# Mutations in a minibinder against bacterial homocitrate synthase

The starting design was a 67-residue minibinder with three helices, modelled against bacterial homocitrate synthase.

Target sequence: MMLENKKVEILDTTLREGEQTPGVSFSINQKIKIAKLLDDTGVDFIELGHPIVSPDVYASIDQINQMELRSKKIVHSRLLKKDIQNVLELDVPWIGLFIGTSNLCLKNKYQINKPELLDLIERKIKYCKDKGLNVRFTAEDSSRTSIKFLMEIANLAQQAGADRFSFADTVGILTPKKTKELITQIKKELSIPIHIHCHNDFGLATANALAAIESGAQCIDTTVNGLGERCGLPPLAEIATIMTVLKNIKNNNWNLRFLKKISDYIDEITDVKNNNLRPITGDHAFTHKAGLHVKSILKNPRSYEPVSPKVFNRKRKVIVDKYSGKQNLEYQLDRLGIKLSKSKINDLLLSIKSKPSITNWTDEKIISTIKNID

Starting binder sequence: DFAEEGPGDTPFLARARKAAIEQFYDYAANMKSSVKRQRLREMYQEILDSPEALRAEGRQHLGPDDD

Computed backbone of the complex, before any changes:
């Protein structure tokens, strides 16, 4: 696979899917700042919201659409005249049309048959194109739609004028192998770019997005810190880093140094806190504890760092606790500007190991312990 | 333009009504298009006309309903 020559895009949906996270409601000023930070990061699309949902969402989309951003602006819309009219009024360049395509959706949600669904999709895509909109069409619940019917929908959407087709694993049930199989089949029907929307219900969203890219998808839906319904979506920082660092994809405008900054902003303004163990953005992502690891890292960080923290405008951290060696202490003492004899360093280490329940020896605890050993 | 009082408003609903009306004018001040302002007005009118919708809006804006 010649992925390094492939153009991969990111559509970040923190402002729409991310706001569907329980306990998350962004103010207009917070949304403006999120949009600016996403644009600074260089994401290719920003999904601004679903304007029919509430007047504050409608107003926030209007204000963000007035900003000069490099990222393409897109809004979420049902296949209903009211939804589409809101997008036309707001003058947003991209409409993200969506409808559920599984038998479950047809029967329980819409109470329509397959010919009626196909007719509706065709008419609404054509209508939006006639009005001058760029159209992404999303088959919601694609992972539970028969592949035969999904290929028929994809071909119809393209023939009606869709600019992008989005495959949605709406309930997060795919594996990477199944994702490759399905995307390979859908690709046969399409010349337009394929987008992938993966939920994380079984912890596979990021892996499934990678599998989709490897099989011919071009754009990945992300959220900052993996926000979204239930268990969320692939985190922006993980996707951008995987594509750039692991897959060596250089044909993008993503600036990885902003990934921690926007992650911290979301962490600051929501009650949905980032996990310390989260790749790239978590507090522990570049934190080292075991003395043997610290010794090796001080000689060559690549010993235990798969990517330099400097890529993300971060610094490595060294922990002092019962697992520490002399190198952990020397690192911290040097940072603090404290000179100790070899014997005093050994005494400090013994003191630390004698108190194994202390799991984070802060600068203050280290300093006070030094004072006690003279 | 908006009725500032609703029949049978509880104290919470009265505060929620006032807050919703103020929010409309704040957002509308930033809209250059009369079509957009009219759409926003229609959305707020639907909220103001429904005690259930107004209570939900008040909970989001003012905090928990203590009415």
């Amino acid at each position: 696979m010649m992925l390094e020559n492939k153009k991969v895009e990111i559509l970040d949906t923190t402002l729409r899917e991310g706001e569907q996270t329980p306990g998350v409601s962004f103010s207009i000023n917070q949304k403006i700042k999120i949009a600016k930070l996403l644009d600074d990061t260089g994401v290719d699309f920003i999904e601004l919201g679903h304007p029919i949902v509430s007047p504050d969402v409608y107003a926030s989309i209007d204000q963000i659409n007035q900003m000069e951003l490099r990222s393409k602006k897109i809004v979420h819309s049902r296949l209903l005249k009211k939804d589409i009219q809101n997008v036309l009024e707001l003058d947003v360049p991209w409409i993200g049309l969506f409808i559920g395509t599984s038998n479950l959706c047809l029967k329980n949600k819409y109470q329509i048959n397959k010919p009626e669904l196909l007719d509706l999709i065709e008419r609404k895509i054509k209508y939006c194109k006639d009005k001058g909109l760029n159209v992404r069409f999303t088959a919601e619940d694609s992972s539970r739609t028969s592949i035969k019917f999904l290929m028929e929908i994809a071909n119809l959407a393209q023939q009606a004028g869709a600019d992008r087709f989005s495959f949605a694993d709406t309930v997060g049930i795919l594996t990477p192998k199944k994702t490759k199989e399905l995307i390979t089949q859908i690709k046969k029907e399409l010349s337009i770019p394929i987008h992938i929307h993966c939920h994380n219900d079984f912890g596979l969203a990021t892996a499934n997005a990678l599998a989709a890219i490897e099989s011919g998808a071009q754009c990945i839906d992300t959220t900052v810190n993996g926000l979204g319904e239930r268990c969320g979506l692939p985190p922006l920082a993980e996707i951008a880093t995987i594509m750039t660092v692991l897959k060596n994809i250089k044909n993008n405008n993503w600036n990885l140094r902003f990934l921690k900054k926007i992650s911290d902003y979301i962490d600051e303004i929501t009650d949905v806190k980032n996990n310390n163990l989260r790749p790239i953005t978590g507090d522990h992502a570049f934190t080292h504890k075991a003395g043997l690891h610290v010794k090796s890292i001080l000689k060559n960080p690549r010993s235990y760092e798969p990517v330099s923290p400097k890529v993300f405008n971060r610094k490595r951290k060294v922990i002092v606790d019962k697992y520490s060696g002399k190198q952990n202490l020397e690192y911290q003492l040097d940072r603090l500007g404290i000179k100790l004899s070899k014997s005093k360093i050994n005494d400090l280490l013994l003191s630390i190991k004698s108190k194994p329940s202390i799991t984070n020896w802060t600068d203050e605890k280290i300093i006070s312990t030094i004072k006690n050993i003279d | 333009d908006f009725a500032e009082e609703g029949p049978g408003d509880t104290p919470f609903l009265a505060r929620a009504r006032k807050a919703a009306i103020e929010q409309f004018y704040d957002y509308a001040a930033n809209m250059k298009s009369s079509v957009k302002r009219q759409r926003l007005r229609e959305m707020y009118q639907e909220i103001l006309d429904s005690p259930e919708a107004l209570r939900a809006e008040g909970r989001q804006h003012l905090g928990p309903d203590d009415d």

All structures were computed, so every effect on binding is a prediction rather than a measurement.

Helix 2 of the binder supplied much of the interface. Its L40, M43, Y44 and I47 gathered around target P55, while its K36 and R39 formed salt bridges with target D62 and E89, respectively. From helix 1, Y27 lay against target I28, D56 and A59, and M31 in the following loop covered target Y58, A59 and D62.

## K32R+R39Q

K32R+R39Q gave a worse predicted binder. In helix 2, Q39 still touched target Y58 but lost the arginine's salt bridge to target E89 and hydrogen bond to target N86. Loop residue K32 had only grazed target Q66, and R32 found no lasting partner. The lost charge pair was the likelier cause, although the mutations were not separated. The starting design remained the parent sequence.

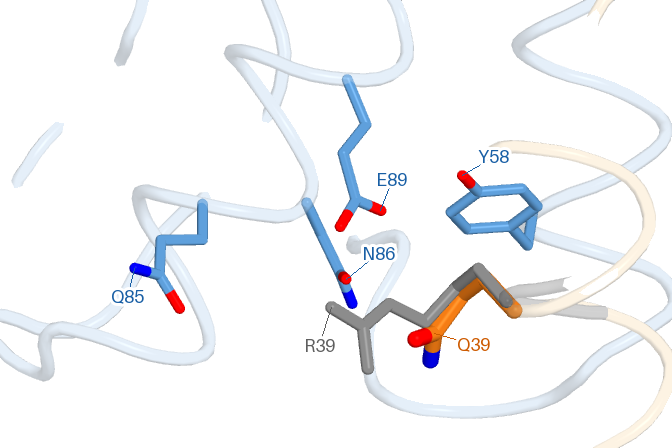
R39Q is shown with target Y58, Q85, N86 and E89, with the old side chain gray, the new one orange and target residues blue. Only one of the repeated predictions is pictured each time, with dashes for its possible hydrogen bonds; the text follows the consensus of the predictions, so the two can differ.

## K36R+Q60R

Predicted binding improved after K36R+Q60R. In helix 2, R36 kept the salt bridge to target D62 and the contact with target L90, and added a hydrogen bond to the backbone of target E89. In helix 3, R60 lost the glutamine's hydrogen bond to target S25. Arginine's broad guanidinium group can engage a carboxylate and a backbone carbonyl together, which may explain the gain, though neither mutation was tested alone. Both were carried forward.

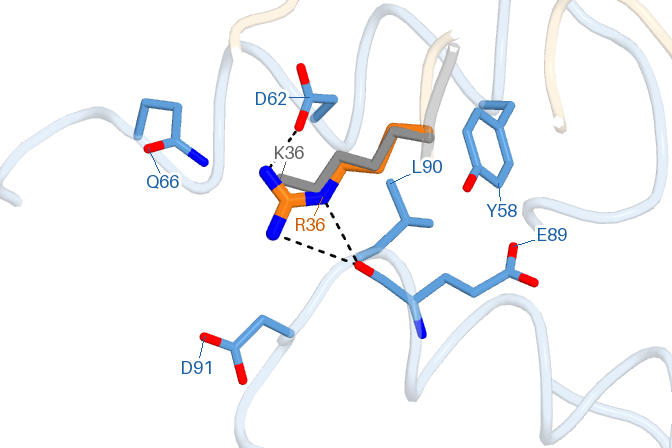
K36R is shown among target residues including D62, E89 and L90.

## Y44F+E57W

In the Y44F+E57W mutant, modelled recognition of the target was about equal to that of the parent sequence. F44 in helix 2 rested on target P55 as the tyrosine had, and position 57 in helix 3 made no persistent contact as either glutamate or tryptophan. Neither mutation was kept.

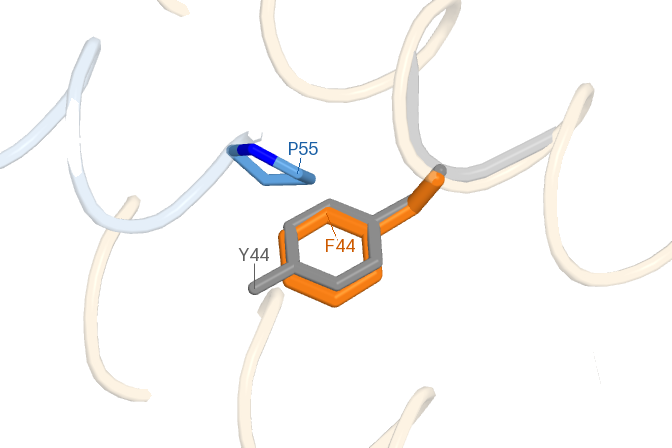
Y44F is shown beside target P55.

## M43L+I47N

With M43L+I47N, the predicted interaction was severely undermined. Both helix 2 positions still touched target P55, and L43 retained target Y58, but the methionine's contact with target S54 disappeared. Elsewhere, binder L40 replaced M31 against target A59, and binder E57 gained a hydrogen bond to target S54 while approaching the like charge of target D56.

A branched leucine may have fitted less well, and a polar asparagine probably suited the proline ring poorly, but their shares of the loss were unresolved. The mutant was discarded.

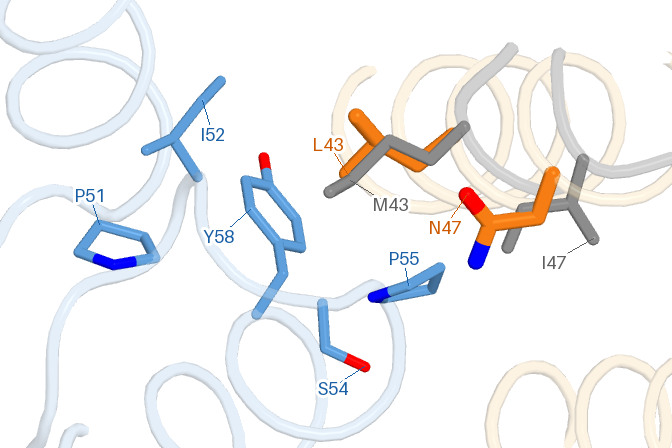
M43L+I47N is shown with target P51, I52, S54, P55 and Y58.

## R36A+E57W

The prediction for R36A+E57W was weaker binding. A36 touched target Y58 but gave up the arginine's links to target D62, E89 and L90, while W57 had no stable partner. Binder K32 gained contacts with target D62 and Q66, whereas binder M43 and I47 lost target S54 and P55, respectively. Removing the long cationic side chain was the most plausible cause, and the parent sequence stood.

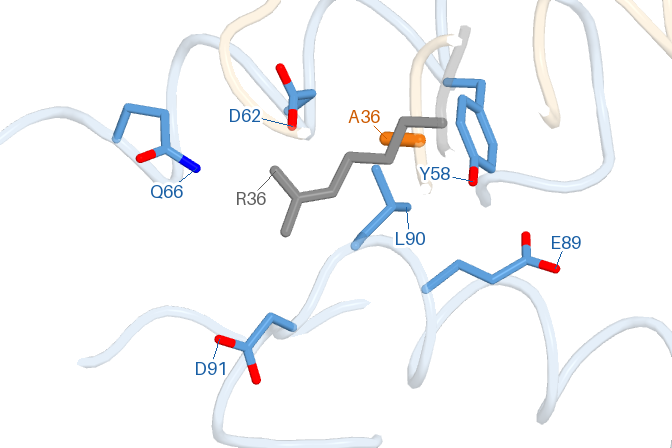
R36A is shown with target residues including Y58, D62, E89 and L90.

## V35K+R36A

Computed affinity decreased following V35K+R36A, relative to the parent sequence. A36 again traded the arginine's contacts for one with target Y58. Its neighbour K35 leaned on target E89 as the valine had, without forming a salt bridge. Binder N30 and S33 gained hydrogen bonds to target Q66 and E89, respectively, and binder M31 left target A59. A positive charge one position away apparently could not replace R36, and the pair was dropped.

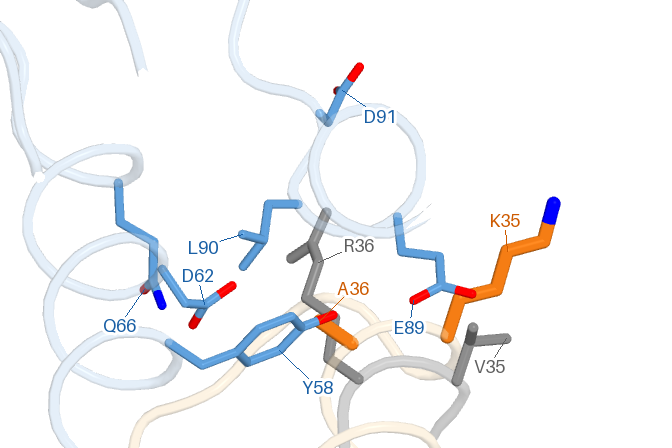
V35K+R36A is shown with target residues including Y58, D62 and E89.

## Q23R+E57W

Q23R+E57W produced a better predicted binder. Neither position had previously held on to the target, but R23 in helix 1 now formed a salt bridge with target D56, and W57 donated a hydrogen bond to the same residue. Binder Y27 and Y44 also gained hydrogen bonds to that aspartate, and binder H61 settled against it.

Because W57 had found no partner in earlier mutants, R23 may have helped to organize this cluster. Both mutations entered the parent sequence.

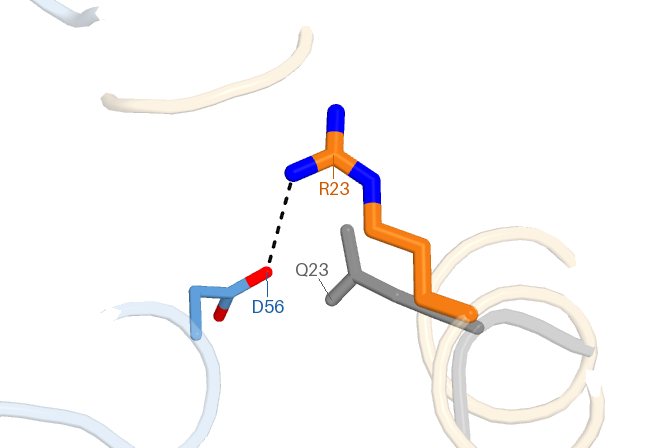
Q23R is shown with target D56.

## D26E

Modelled binding remained comparable after D26E. Neither acidic side chain engaged the target from this helix 1 position, and a new backbone hydrogen bond between binder N30 and target Q63 brought no evident benefit. D26 was retained.

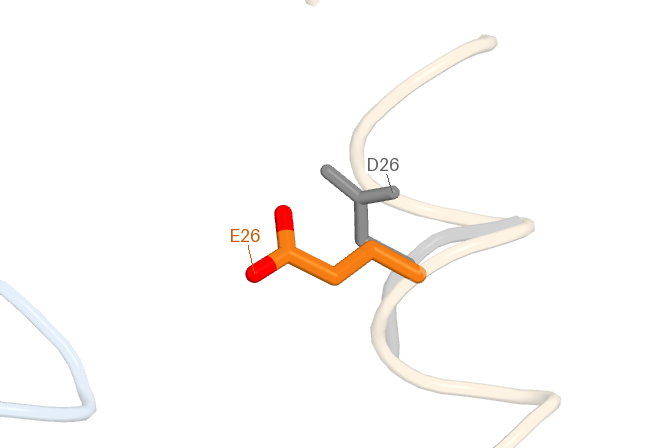
D26E is shown with no target residue near enough to draw.

## M31Q+Y44W

In the M31Q+Y44W mutant, predicted recognition was far poorer than in the parent sequence. The binder could not be placed reliably, so no new contacts could be read. M31 had covered target Y58, A59 and D62, and Y44 had met target P55 and D56. Added polarity in the loop, a bulkier ring in helix 2, or both could have disrupted the fit. Neither mutation was adopted.

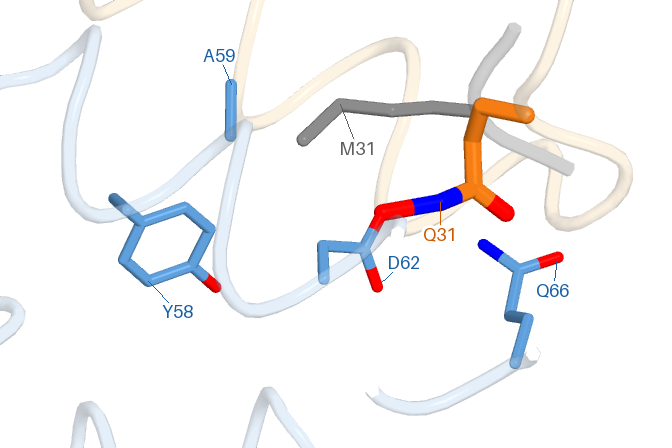
M31Q is shown with target Y58, A59, D62 and Q66.

## R36H

R36H undermined the computed interaction. H36 formed hydrogen bonds with target D62 and the backbone of target E89 and still touched target L90, but the salt bridge was gone. Histidine is shorter and mostly neutral, so this single mutation suggested that charge and reach mattered beyond hydrogen bonding alone. R36 stayed.

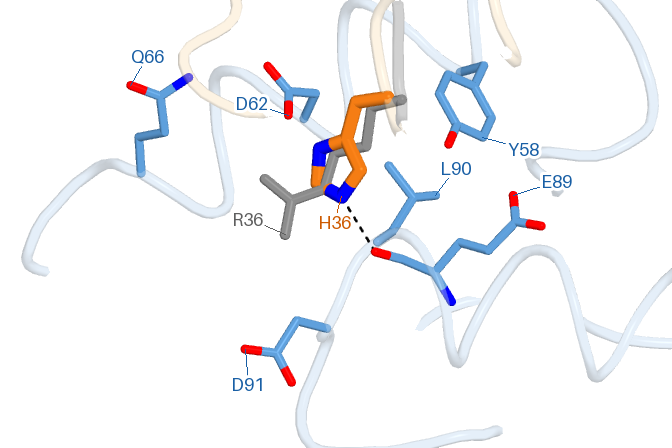
R36H is shown among target residues including D62, E89 and L90.

## R36K+W57E

R36K+W57E was predicted to make binding weaker. K36 preserved the salt bridge to target D62 but lost the hydrogen bond to the backbone of target E89. E57 placed a negative charge where tryptophan had bonded to target D56, and binder R23 and Y44 lost their polar links to that aspartate. Either reversion could have contributed, and the parent sequence was unchanged.

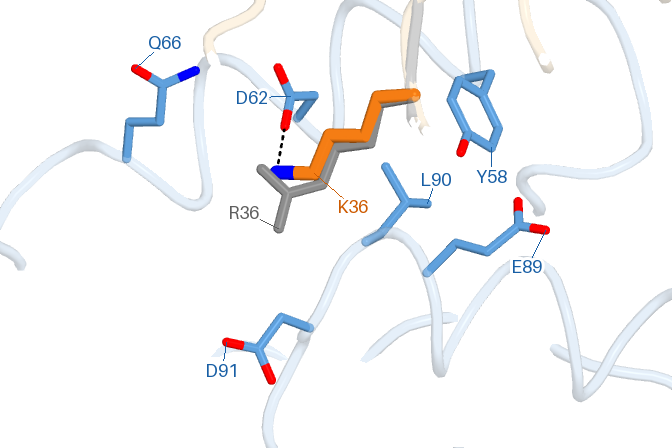
R36K is shown with target residues including D62, E89 and L90.

## L40F

Predicted affinity fell sharply following L40F. In helix 2, F40 kept the leucine's contact with target P55 and also reached target A59. However, binder M31 lost target Y58 and D62, and binder Y27 lost its hydrogen bond to target D56. The larger ring probably crowded its neighbours out of position, and L40 was retained.

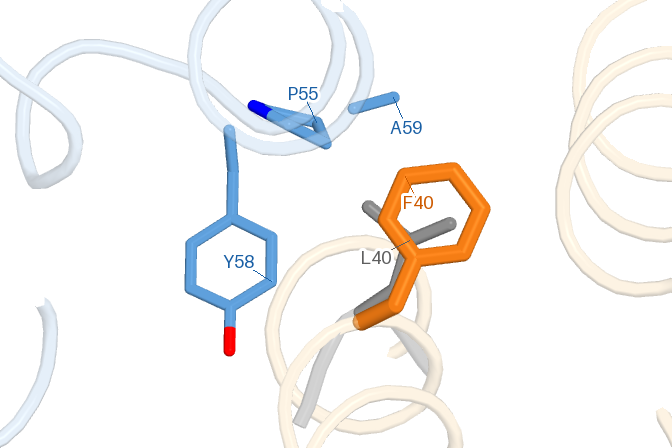
L40F is shown with target P55, Y58 and A59.

## Y44F

Y44F alone yielded a better predicted binder and was carried forward. F44 stayed on target P55 and gave up the hydrogen bond to target D56, so the contacts did not explain the gain. With other donors already around that aspartate, the hydroxyl may not have repaid the cost of shedding water.

This mutant differed from the earlier, neutral Y44F+E57W mutant only by Q23R, which indirectly supported a contribution from R23.

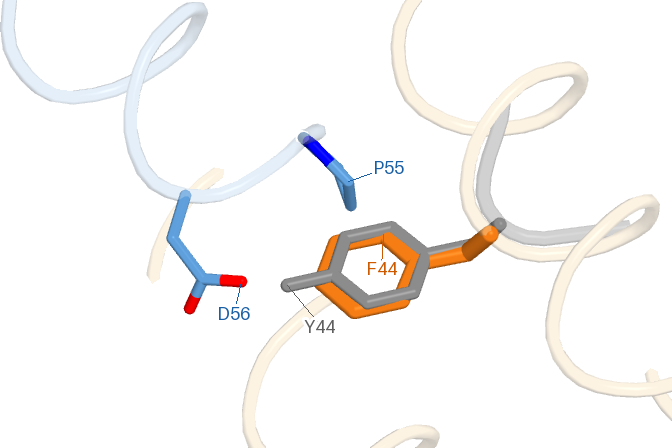
Y44F is shown with target P55 and D56.

## V35T

Computed binding remained comparable after V35T. Threonine resembles valine in size and branching, and it lay against target E89 from the same helix 2 position without adding a hydrogen bond. The mutation was not kept.

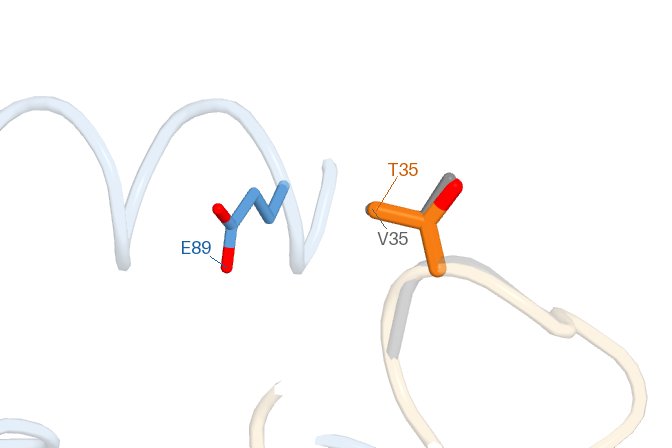
V35T is shown beside target E89.

## The final design

The best design was Q23R+K36R+Y44F+E57W+Q60R, which was predicted to bind far better than the starting design.

Final binder sequence: DFAEEGPGDTPFLARARKAAIERFYDYAANMKSSVRRQRLREMFQEILDSPEALRAWGRRHLGPDDD

Its interface was modelled with confidence. Binder R60 formed a hydrogen bond to target S25 that had been absent when the mutation was introduced, and binder H61 joined the hydrogen bonding to target D56.

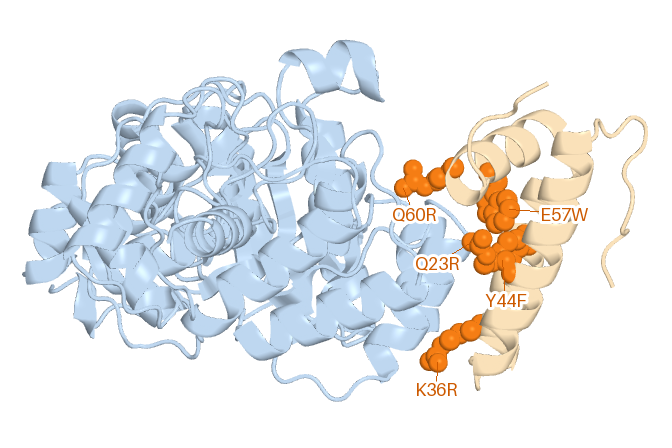
The whole final complex is shown with the target pale blue, the binder pale orange and the side chains that differ from the start as orange spheres.

## What this target wants from a binder

The predictions favored positive charges and hydrogen-bond donors facing the target's acidic residues. Binder R23, Y27, W57 and H61 surrounded target D56, binder R36 spanned target D62 and the E89 backbone, and binder R39 paired with target E89. Around target P55 and Y58, they favored closely fitted nonpolar side chains: binder M31, L40, M43, F44 and I47. Conservative changes at binder positions 26 and 35 made little difference.

The predictions disfavored a short or neutral residue at binder position 36 and an aromatic ring at 40. Less certainly, because the evidence came from paired mutations, they argued against removing the charge at 39, placing an acid at 57, or adding polarity or altered bulk to the nonpolar patch.